Mutations in a minibinder against UgpC

The target is the sn-glycerol-3-phosphate import ATP-binding protein UgpC.

Target sequence: MACLKLQAVTKSYDGVTPVIKQIDLDVADGEFIVMVGPSGCGKSTLLRMVAGLERTTTGDIYIGDQRVTDLEPKDRGIAMVFQNYVLYPHMNVFDNMAYGLKIRGFGKEQIRQRVDEAARILELQPLLKRKPRELSGGQRQRVAMGRAIVREPAVFLFDEPLSNLDAKLRVQMRLELQQLHRRLKTTSLYVTHDQVEAMTLAQRVIVMNKGVAEQIGTPSEVYKRPASLFVASFIGSPAMNLLDGTVSPDGRTFILSDGLTLPLEIPQPQWGGRRLTLGIRPEHIQQTTSAQGVPMNLLTLELLGADNLAHGLWGGQSIIARLSHEEMPVAGSTLHLYLPPAALHFFDTDSGLRIEP

Starting binder sequence: MKLKITKKDFEKHLKLAAKEALKDVGDDPKKYKQYKEGKEAIEKIYKAYGNGKITLSEMLEQLKEVMKKSIQHAQLVLPIFAFLLF

Co-folded model of the target and the binder:
């Protein structure tokens, strides 16, 4: 096992348009890092540069103490896990795990030793003679991982490994991956478009946007203290409510563009007159009977079983509140909302960056 | 141990993946059509790589796109690249 370091890494294919603008990252030995972001954010390009499939434009990549920036993929001590854990259906578990070693000309006893050790780690020992159709989805995933584990890599690279699975199987496979990493503790870099994968699998998350790391932190840190408007809207489902306005000159109220106001519990005179974006997550909003609550014109109530999503307008700006399943307001009515002061977030509207009081 | 697989040996392993896919296809005409379409797509992509028209990274991305269409043969081919490249 080894740490992974990216030092001022950039990428441009044409020398003019950067795909990766500059990324610094230190991955601790045994750490599971997830890169998440929209299509075209640079996460797959970065993964391929670590693998040696794409050349860096500038900067360096280290695995352990070794600079691997200019090494071929085969010399970096990595194993890449692609989409789909498809196994050869007519080979048993042992043969599926051994196949990569066999084609590299490993001796029969060496192959046996590596496969047996991987099977022990993966809890597959009683299944070695079974064929893939005799396995559960989780067991098939473990066999696919065994093909990588027998290579004895310093680092695993996961390239959207769950992207082609249905929702039910994706949930099951996420749990299997999490449990597998607890047993192996091999340094891992995992790429996905899916924030649920990031928030459930990662020890730290990298939220990527337009070739930069918008935020690097634990799932809790990224959820609780998003660093930018992009992160605030990307992490969480539904997305954080983001409301444009200006702080009053005395710092005591937040004023929406249409003149509606929200009092600030603690005055922020240093913010007086600034254009800010106020954020609050739908799950932190509460319905209130107080006529002094925030009035939302309810457009649609979305019934989800465990809870309801109220979609509406506050002074012409969209707001979503997550309500209990027992709260069944009628579309077209006005709901009064309580926005707890401790749940409020503030961002500079122009830069998009988080502002702390 | 270093990788010593030639282009000829690589193509041999592609044929083995095809043979395994055909066993799963059996006598199902829909599965056979899907197998054929996937095989033709993979051969096109590999030929373009071998001719220098696309890079290794481009080949891997195009193979990933073929896999998104749920073509079973393509799903057996991508692990071969993991075995051979890393």
């Amino acid at each position: 096992m080894a740490c992974l370091k990216l030092q001022a890494v950039t990428k441009s294919y044409d020398g003019v348009t950067p795909v990766i603008k500059q990324i610094d990252l230190d991955v601790a030995d045994g750490e599971f890092i997830v890169m998440v972001g929209p299509s075209g954010c640079g996460k797959s390009t970065l993964l391929r540069m670590v693998a040696g499939l794409e050349r860096t434009t500038t900067g360096d990549i280290y695995i352990g103490d070794q600079r691997v920036t200019d090494l071929e993929p085969k010399d970096r001590g990595i194993a890449m896990v692609f989409q789909n854990y498809v196994l050869y259906p007519h080979m048993n578990v042992f043969d599926n795990m051994a196949y990569g070693l066999k084609i590299r000309g490993f001796g029969k006893e060496q192959i046996r030793q590596r496969v047996d050790e991987a099977a022990r780690i993966l809890e597959l020992q009683p299944l070695l003679k079974r064929k893939p159709r005799e396995l559960s989805g989780g067991q098939r995933q473990r066999v696919a991982m065994g093909r990588a584990i027998v290579r004895e890599p310093a680092v695993f690279l996961f390239d959207e490994p769950l992207s082609n699975l249905d929702a039910k199987l994706r949930v099951q496979m996420r749990l299997e991956l999490q449990q597998l990493h607890r047993r192996l503790k091999t340094t891992s870099l995992y790429v996905t478009h899916d924030q649920v994968e990031a928030m459930t699998l990662a020890q730290r998350v990298i939220v990527m946007n337009k070739g930069v790391a918008e935020q690097i932190g634990t799932p809790s840190e990224v959820y609780k203290r998003p660093a930018s408007l992009f992160v605030a809207s990307f992490i969480g489902s539904p997305a954080m409510n983001l409301l444009d306005g200006t702080v009053s000159p005395d710092g005591r109220t937040f004023i929406l563009s249409d003149g509606l106001t929200l009092p600030l519990e603690i005055p922020q005179p240093q913010w007086g007159g600034r254009r800010l974006t106020l954020g609050i997550r739908p799950e932190h909003i509460q319905q209130t009977t107080s006529a002094q609550g925030v009035p939302m014109n309810l457009l649609t109530l979305e019934l989800l079983g465990a809870d309801n999503l109220a979609h509406g307008l506050w002074g012409g700006q969209s707001i979503i509140a997550r309500l209990s399943h027992e709260e069944m307001p009628v579309a077209g009515s006005t709901l009064h909302l309580y926005l707890p002061p401790a749940a409020l977030h503030f961002f500079d509207t122009d830069s998009g960056l988080r502002i702390e009081p | 141990m270093k990788l010593k697989i030639t282009k000829k040996d690589f193509e041999k392993h592609l044929k083995l993946a095809a043979k395994e896919a055909l066993k799963d296809v059996g006598d199902d005409p829909k599965k056979y059509k899907q197998y054929k379409e996937g095989k033709e797509a993979i051969e096109k992509i590999y030929k373009a790589y071998g001719n220098g028209k696309i890079t290794l990274s481009e080949m891997l991305e195009q193979l990933k796109e073929v896999m998104k269409k749920s073509i079973q043969h393509a799903q057996l081919v991508l692990p071969i690249f993991a075995f051979l490249l890393f």

All structures and effects on binding described here are computed, and none has been tested by experiment.

1. Gain, loss or no change from K23Y/F83E? Result: no change is predicted, so the starting binder remains the parent, the best design so far. In helix 1, Y23 rests against target H90 as K23 does. In helix 4, F83E gives up packing with target Y99, I103 and R147 but forms a salt bridge to target R104, which may offset the loss.

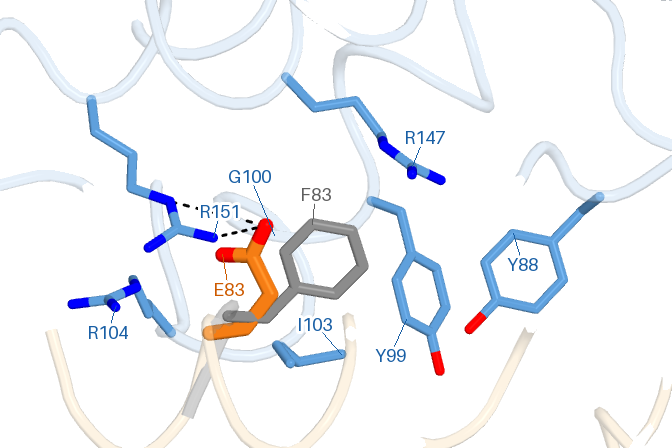
F83E near target Y99, I103 and R104, with the old side chain gray, the new one orange and target residues blue. In every panel, a dashed line is a polar contact in that particular model; a bond that most other predictions lack is treated as absent in the text.

2. Is M67G deleterious to binding of the target? Result: no, it is predicted to be neutral, and the parent stays. M67 in helix 3 lies against target N84, whereas glycine only grazes target N164. Binder K64 gains contacts with target Q83 and D159, so the methionine seems either dispensable or compensated for.

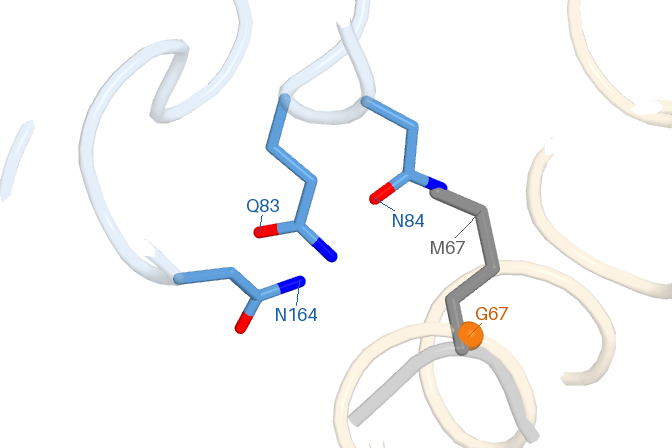
M67G with target Q83, N84 and N164.

3. Is the H13L/Q75L mutant a worse binder than the parent? Result: yes, it is expected to bind worse and is dropped. In the parent, H13 in helix 1 meets target I103, and Q75 in helix 4 meets target V86. The mutant cannot be placed reliably on the target, so contacts cannot explain the loss or assign it to either leucine.

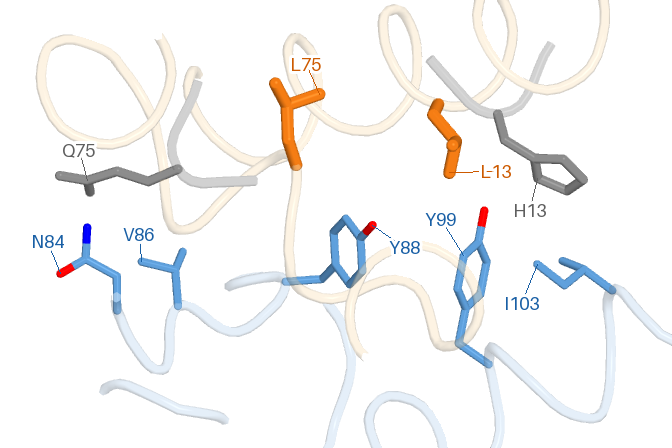
H13L/Q75L laid onto the parent's pose, near target V86 and I103.

4. Is L85F affinity-enhancing, affinity-reducing or affinity-neutral? Result: affinity-enhancing in the model, and this mutant becomes the parent. L85 in helix 4 makes a backbone hydrogen bond with target K74; F85 instead presses against target L53, a plausible hydrophobic match. The whole binder also shifts: its E20 gains a hydrogen bond to target H90, while its H13 leaves target I103. The benefit may therefore extend beyond the ring's own contact.

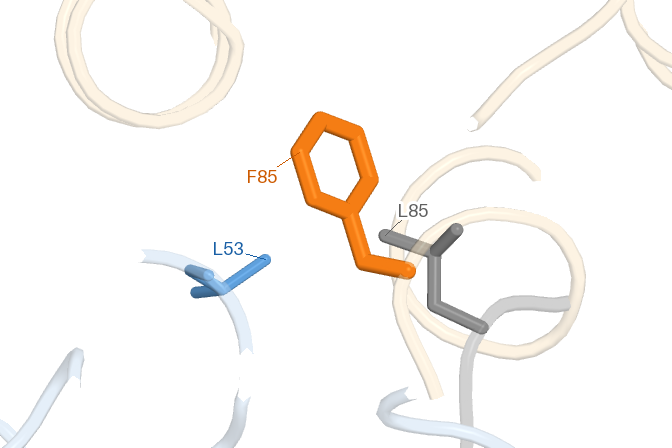
L85F beside target L53.

5. Gain, loss or no change from E61K/L78V? Result: a predicted loss, so neither is kept. In helix 3, E61K replaces a salt bridge to target R48 with two neighboring positive charges. In helix 4, L78 sits against target R147, which the shorter valine hardly reaches. Repulsion and poorer packing could both contribute.

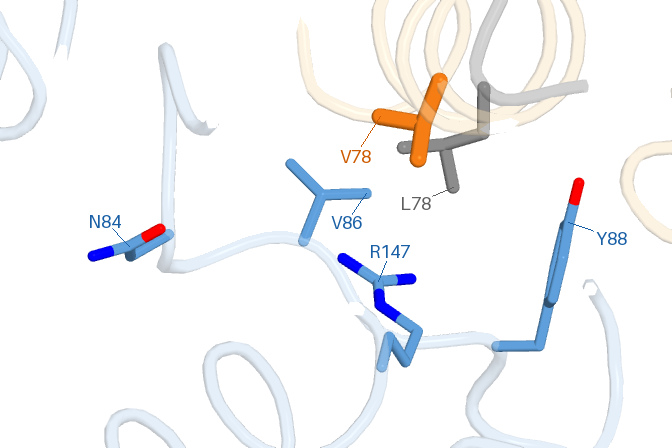
L78V with target V86, Y88 and R147.

6. Is A17Y/F86E deleterious to binding? Result: yes, it is predicted to be strongly deleterious and is discarded. The binder's terminal F86 nestles against target I78 and M80, but glutamate lies against target R104 instead. In helix 1, Y17 reaches target Y88, while binder E20 loses its contacts with target Y88 and H90. Lost hydrophobic packing and crowding by the tyrosine are both possible causes.

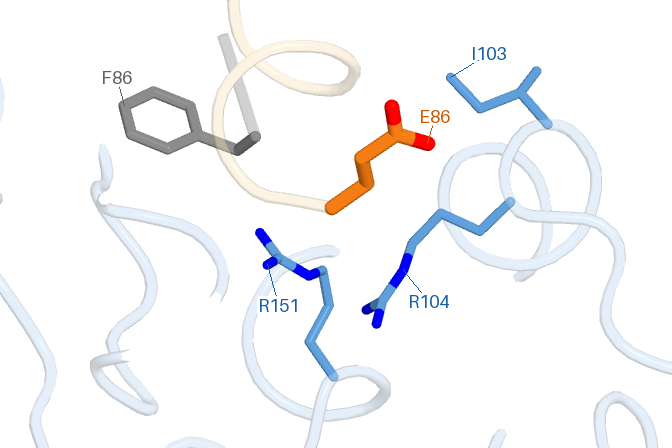
F86E near target R104 and R151, with the parent laid onto the new pose.

7. Does the I71K/F86K mutant bind worse than the parent? Result: yes, its modelled binding is worse, and the parent stands. Position 71 in helix 4 only brushes target V86 with either side chain. Binder K86 turns to target K74 and R104, both positive like itself, and leaves target I78 and M80. That suggests F86K is the costlier mutation, though the pair does not isolate it.

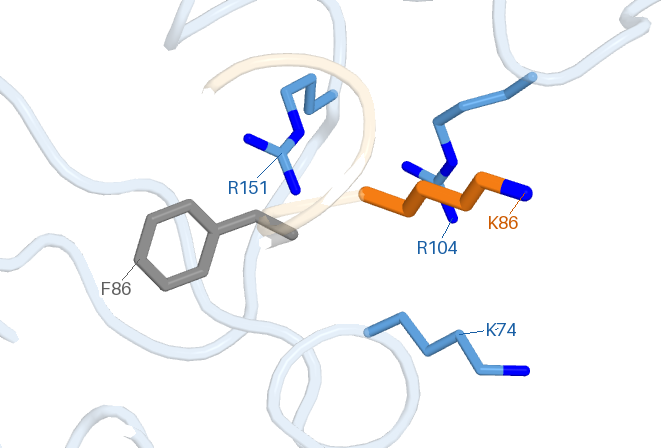
F86K near target K74, R104 and R151, with the parent laid onto the new pose.

8. Does S57W/K64L enhance affinity, reduce it or leave it alone? Result: it reduces predicted affinity and is not kept. Both sites lie in helix 3. S57W trades a hydrogen bond to target E54 for packing against target R48 and L53. K64L removes a salt bridge to target D159 and makes no lasting contact. The new packing apparently cannot repay the lost polar interactions.

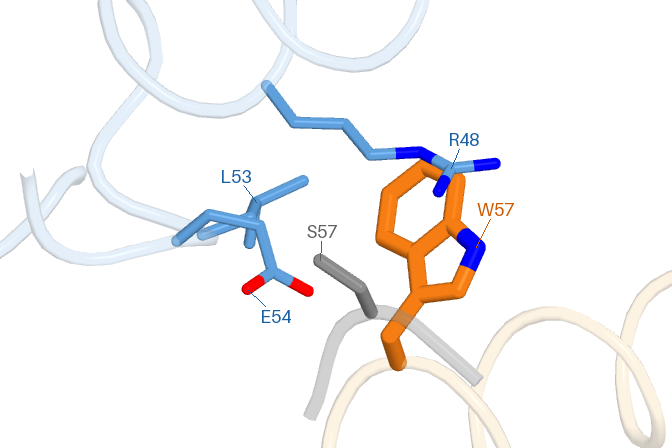
S57W with target R48, L53 and E54.

9. Gain, loss or no change from F86Q? Result: a computed loss, so the parent is retained. Glutamine keeps the backbone hydrogen bond to target R151 but lies along target R104 and R151 instead of target I78 and M80. In this parent, acidic, basic and neutral replacements all lose that hydrophobic contact, which suggests a shared cause other than charge.

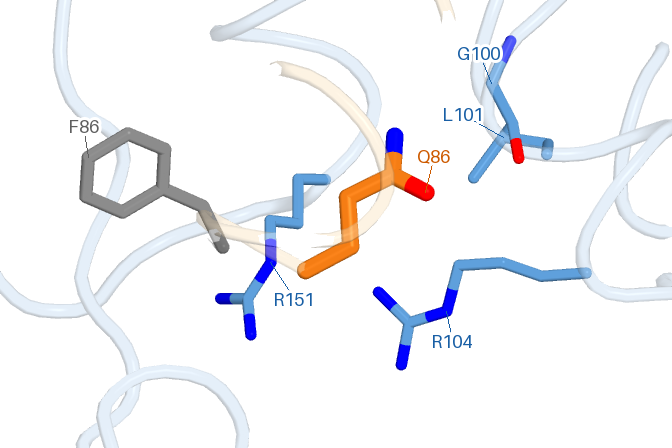
F86Q near target R104 and R151, with the parent laid onto the new pose.

10. Is F83Y deleterious to binding? Result: no, it is modelled as neutral and is not carried forward. Tyrosine hydrogen-bonds to the backbone of target G100 but loses the phenylalanine's packing with target I103 and R104. As with F83E, a polar interaction may balance reduced packing.

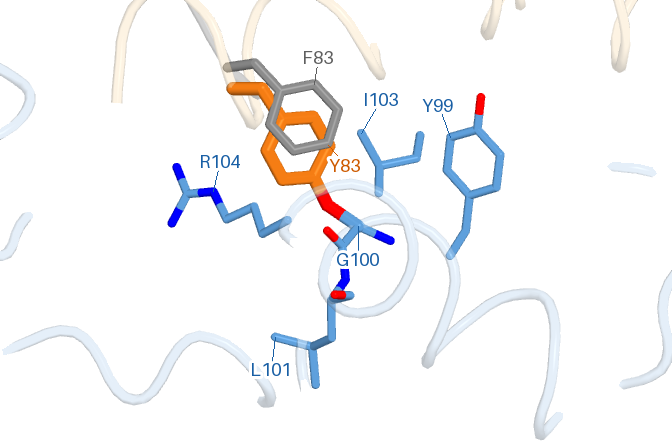
F83Y with target G100, I103 and R104.

11. Is the binder worse than the parent after E61K/F85L? Result: yes, it is predicted to bind worse, and both mutations are dropped. K61 finds no stable partner in place of the salt bridge to target R48. L85 regains its backbone bond to target K74 but leaves target L53. Undoing the favorable L85F could explain the loss, so the cost of E61K remains uncertain.

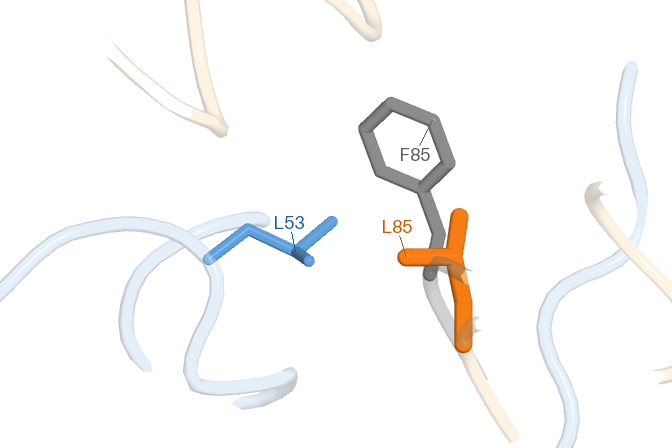
F85L beside target L53.

12. Is L78K affinity-enhancing, affinity-reducing or affinity-neutral? Result: sharply affinity-reducing by prediction, so L78 stays. The leucine lies against target R147, and lysine would probably bring a positive charge close to that arginine. This is only an inference, since the mutant has no dependable modelled pose.

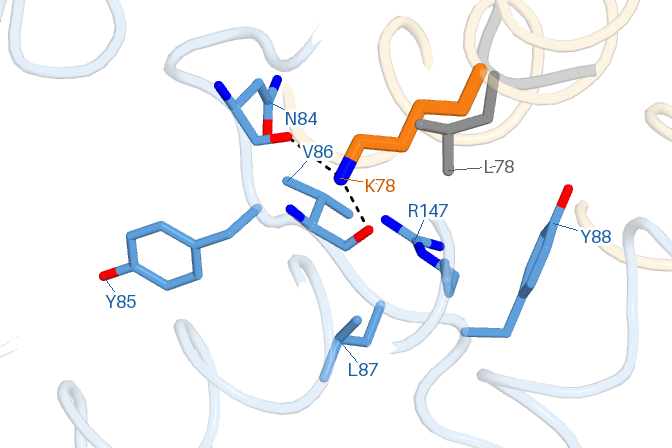
L78K with target V86, Y88 and R147.

13. Gain, loss or no change from L60Y? Result: a large predicted gain, giving a new parent. L60 in helix 3 contacts target F82. Tyrosine keeps that contact, extends to target R48 and L53, and hydrogen-bonds to target D159. A broad ring tipped with a hydroxyl seems well suited to this mix of nonpolar and charged residues.

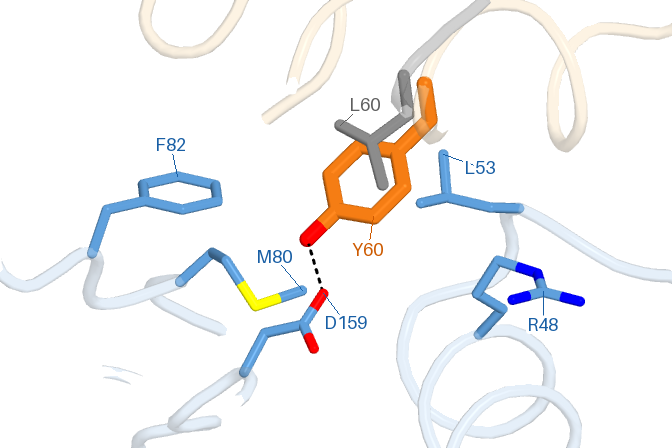
L60Y with target R48, L53, F82 and D159.

14. Is A17G/A82L deleterious to binding? Result: no, it is predicted to be advantageous, and both mutations join the parent. G17 only skims target Y88. In helix 4, L82 keeps the backbone hydrogen bond to target R104 and adds packing with target Y99, while binder L78 settles against target Y88 and R147. Fuller nonpolar contact is a likely reason, but neither mutation is tested alone.

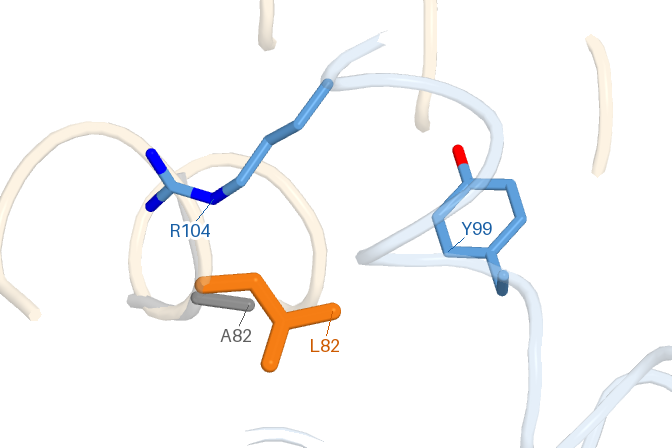
A82L with target Y99 and R104.

15. Is the K4A/F86Q mutant a worse binder than the parent? Result: no, it is expected to bind better and is kept. K4A, in the N-terminal loop, removes a salt bridge to target E72. F86Q exchanges packing with target L53, I78, M80 and F82 for contact with target K74 and R104, including a backbone hydrogen bond to R104. Binder L84 also gains a backbone bond to target K74. F86Q alone fares worse in mutant 9, but here binder F85 covers the hydrophobic patch, perhaps freeing position 86. Whether K4A or the changed parent makes the difference is unresolved.

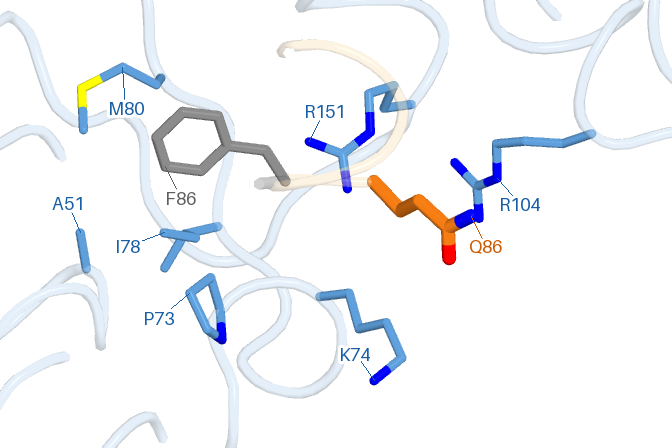
F86Q with target K74, I78, M80, R104 and R151.

The best design overall is mutant 15, which carries K4A/A17G/L60Y/A82L/L85F/F86Q and is predicted to bind far better than the starting binder, with a confidently modelled interface.

Final binder sequence: MKLAITKKDFEKHLKLGAKEALKDVGDDPKKYKQYKEGKEAIEKIYKAYGNGKITLSEMYEQLKEVMKKSIQHAQLVLPIFLFLFQ

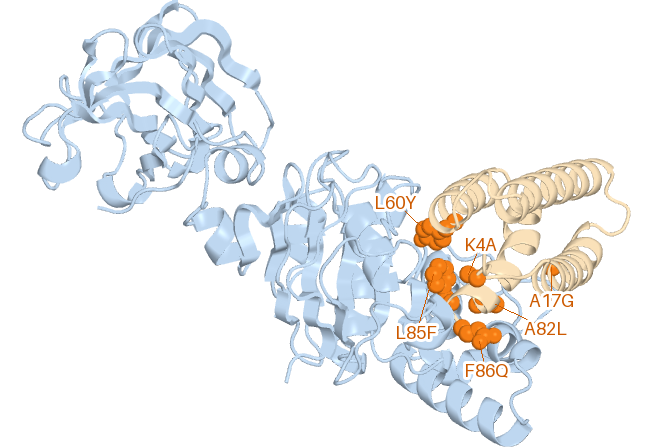
The final complex, with the target pale blue, the binder pale orange and side chains that differ from the start as orange spheres.

The predictions favor a binder that covers the target's hydrophobic patch of L53, I78, M80 and F82 with aromatic rings. The clearest evidence is for tyrosine at binder position 60, which also bonds to target D159, and phenylalanine at 85, since each helps as a single mutation. Leucines at binder positions 78 and 82 suit the surface around target Y88, Y99 and R147, although L82 is tested only alongside G17.

Around this core, the favored designs keep polar partners: binder S57 with target E54, binder E61 with target R48, binder K64 with target D159, and binder E20 with target H90. Their individual contributions are not isolated. Binder positions 23, 67 and 83 tolerate the replacements tried.

The predictions argue against lysine at binder position 78 and, less directly, against reversing the charge at 61 or removing it at 64. They also caution against a polar residue at 86 unless another side chain, such as binder F85, covers target I78 and M80.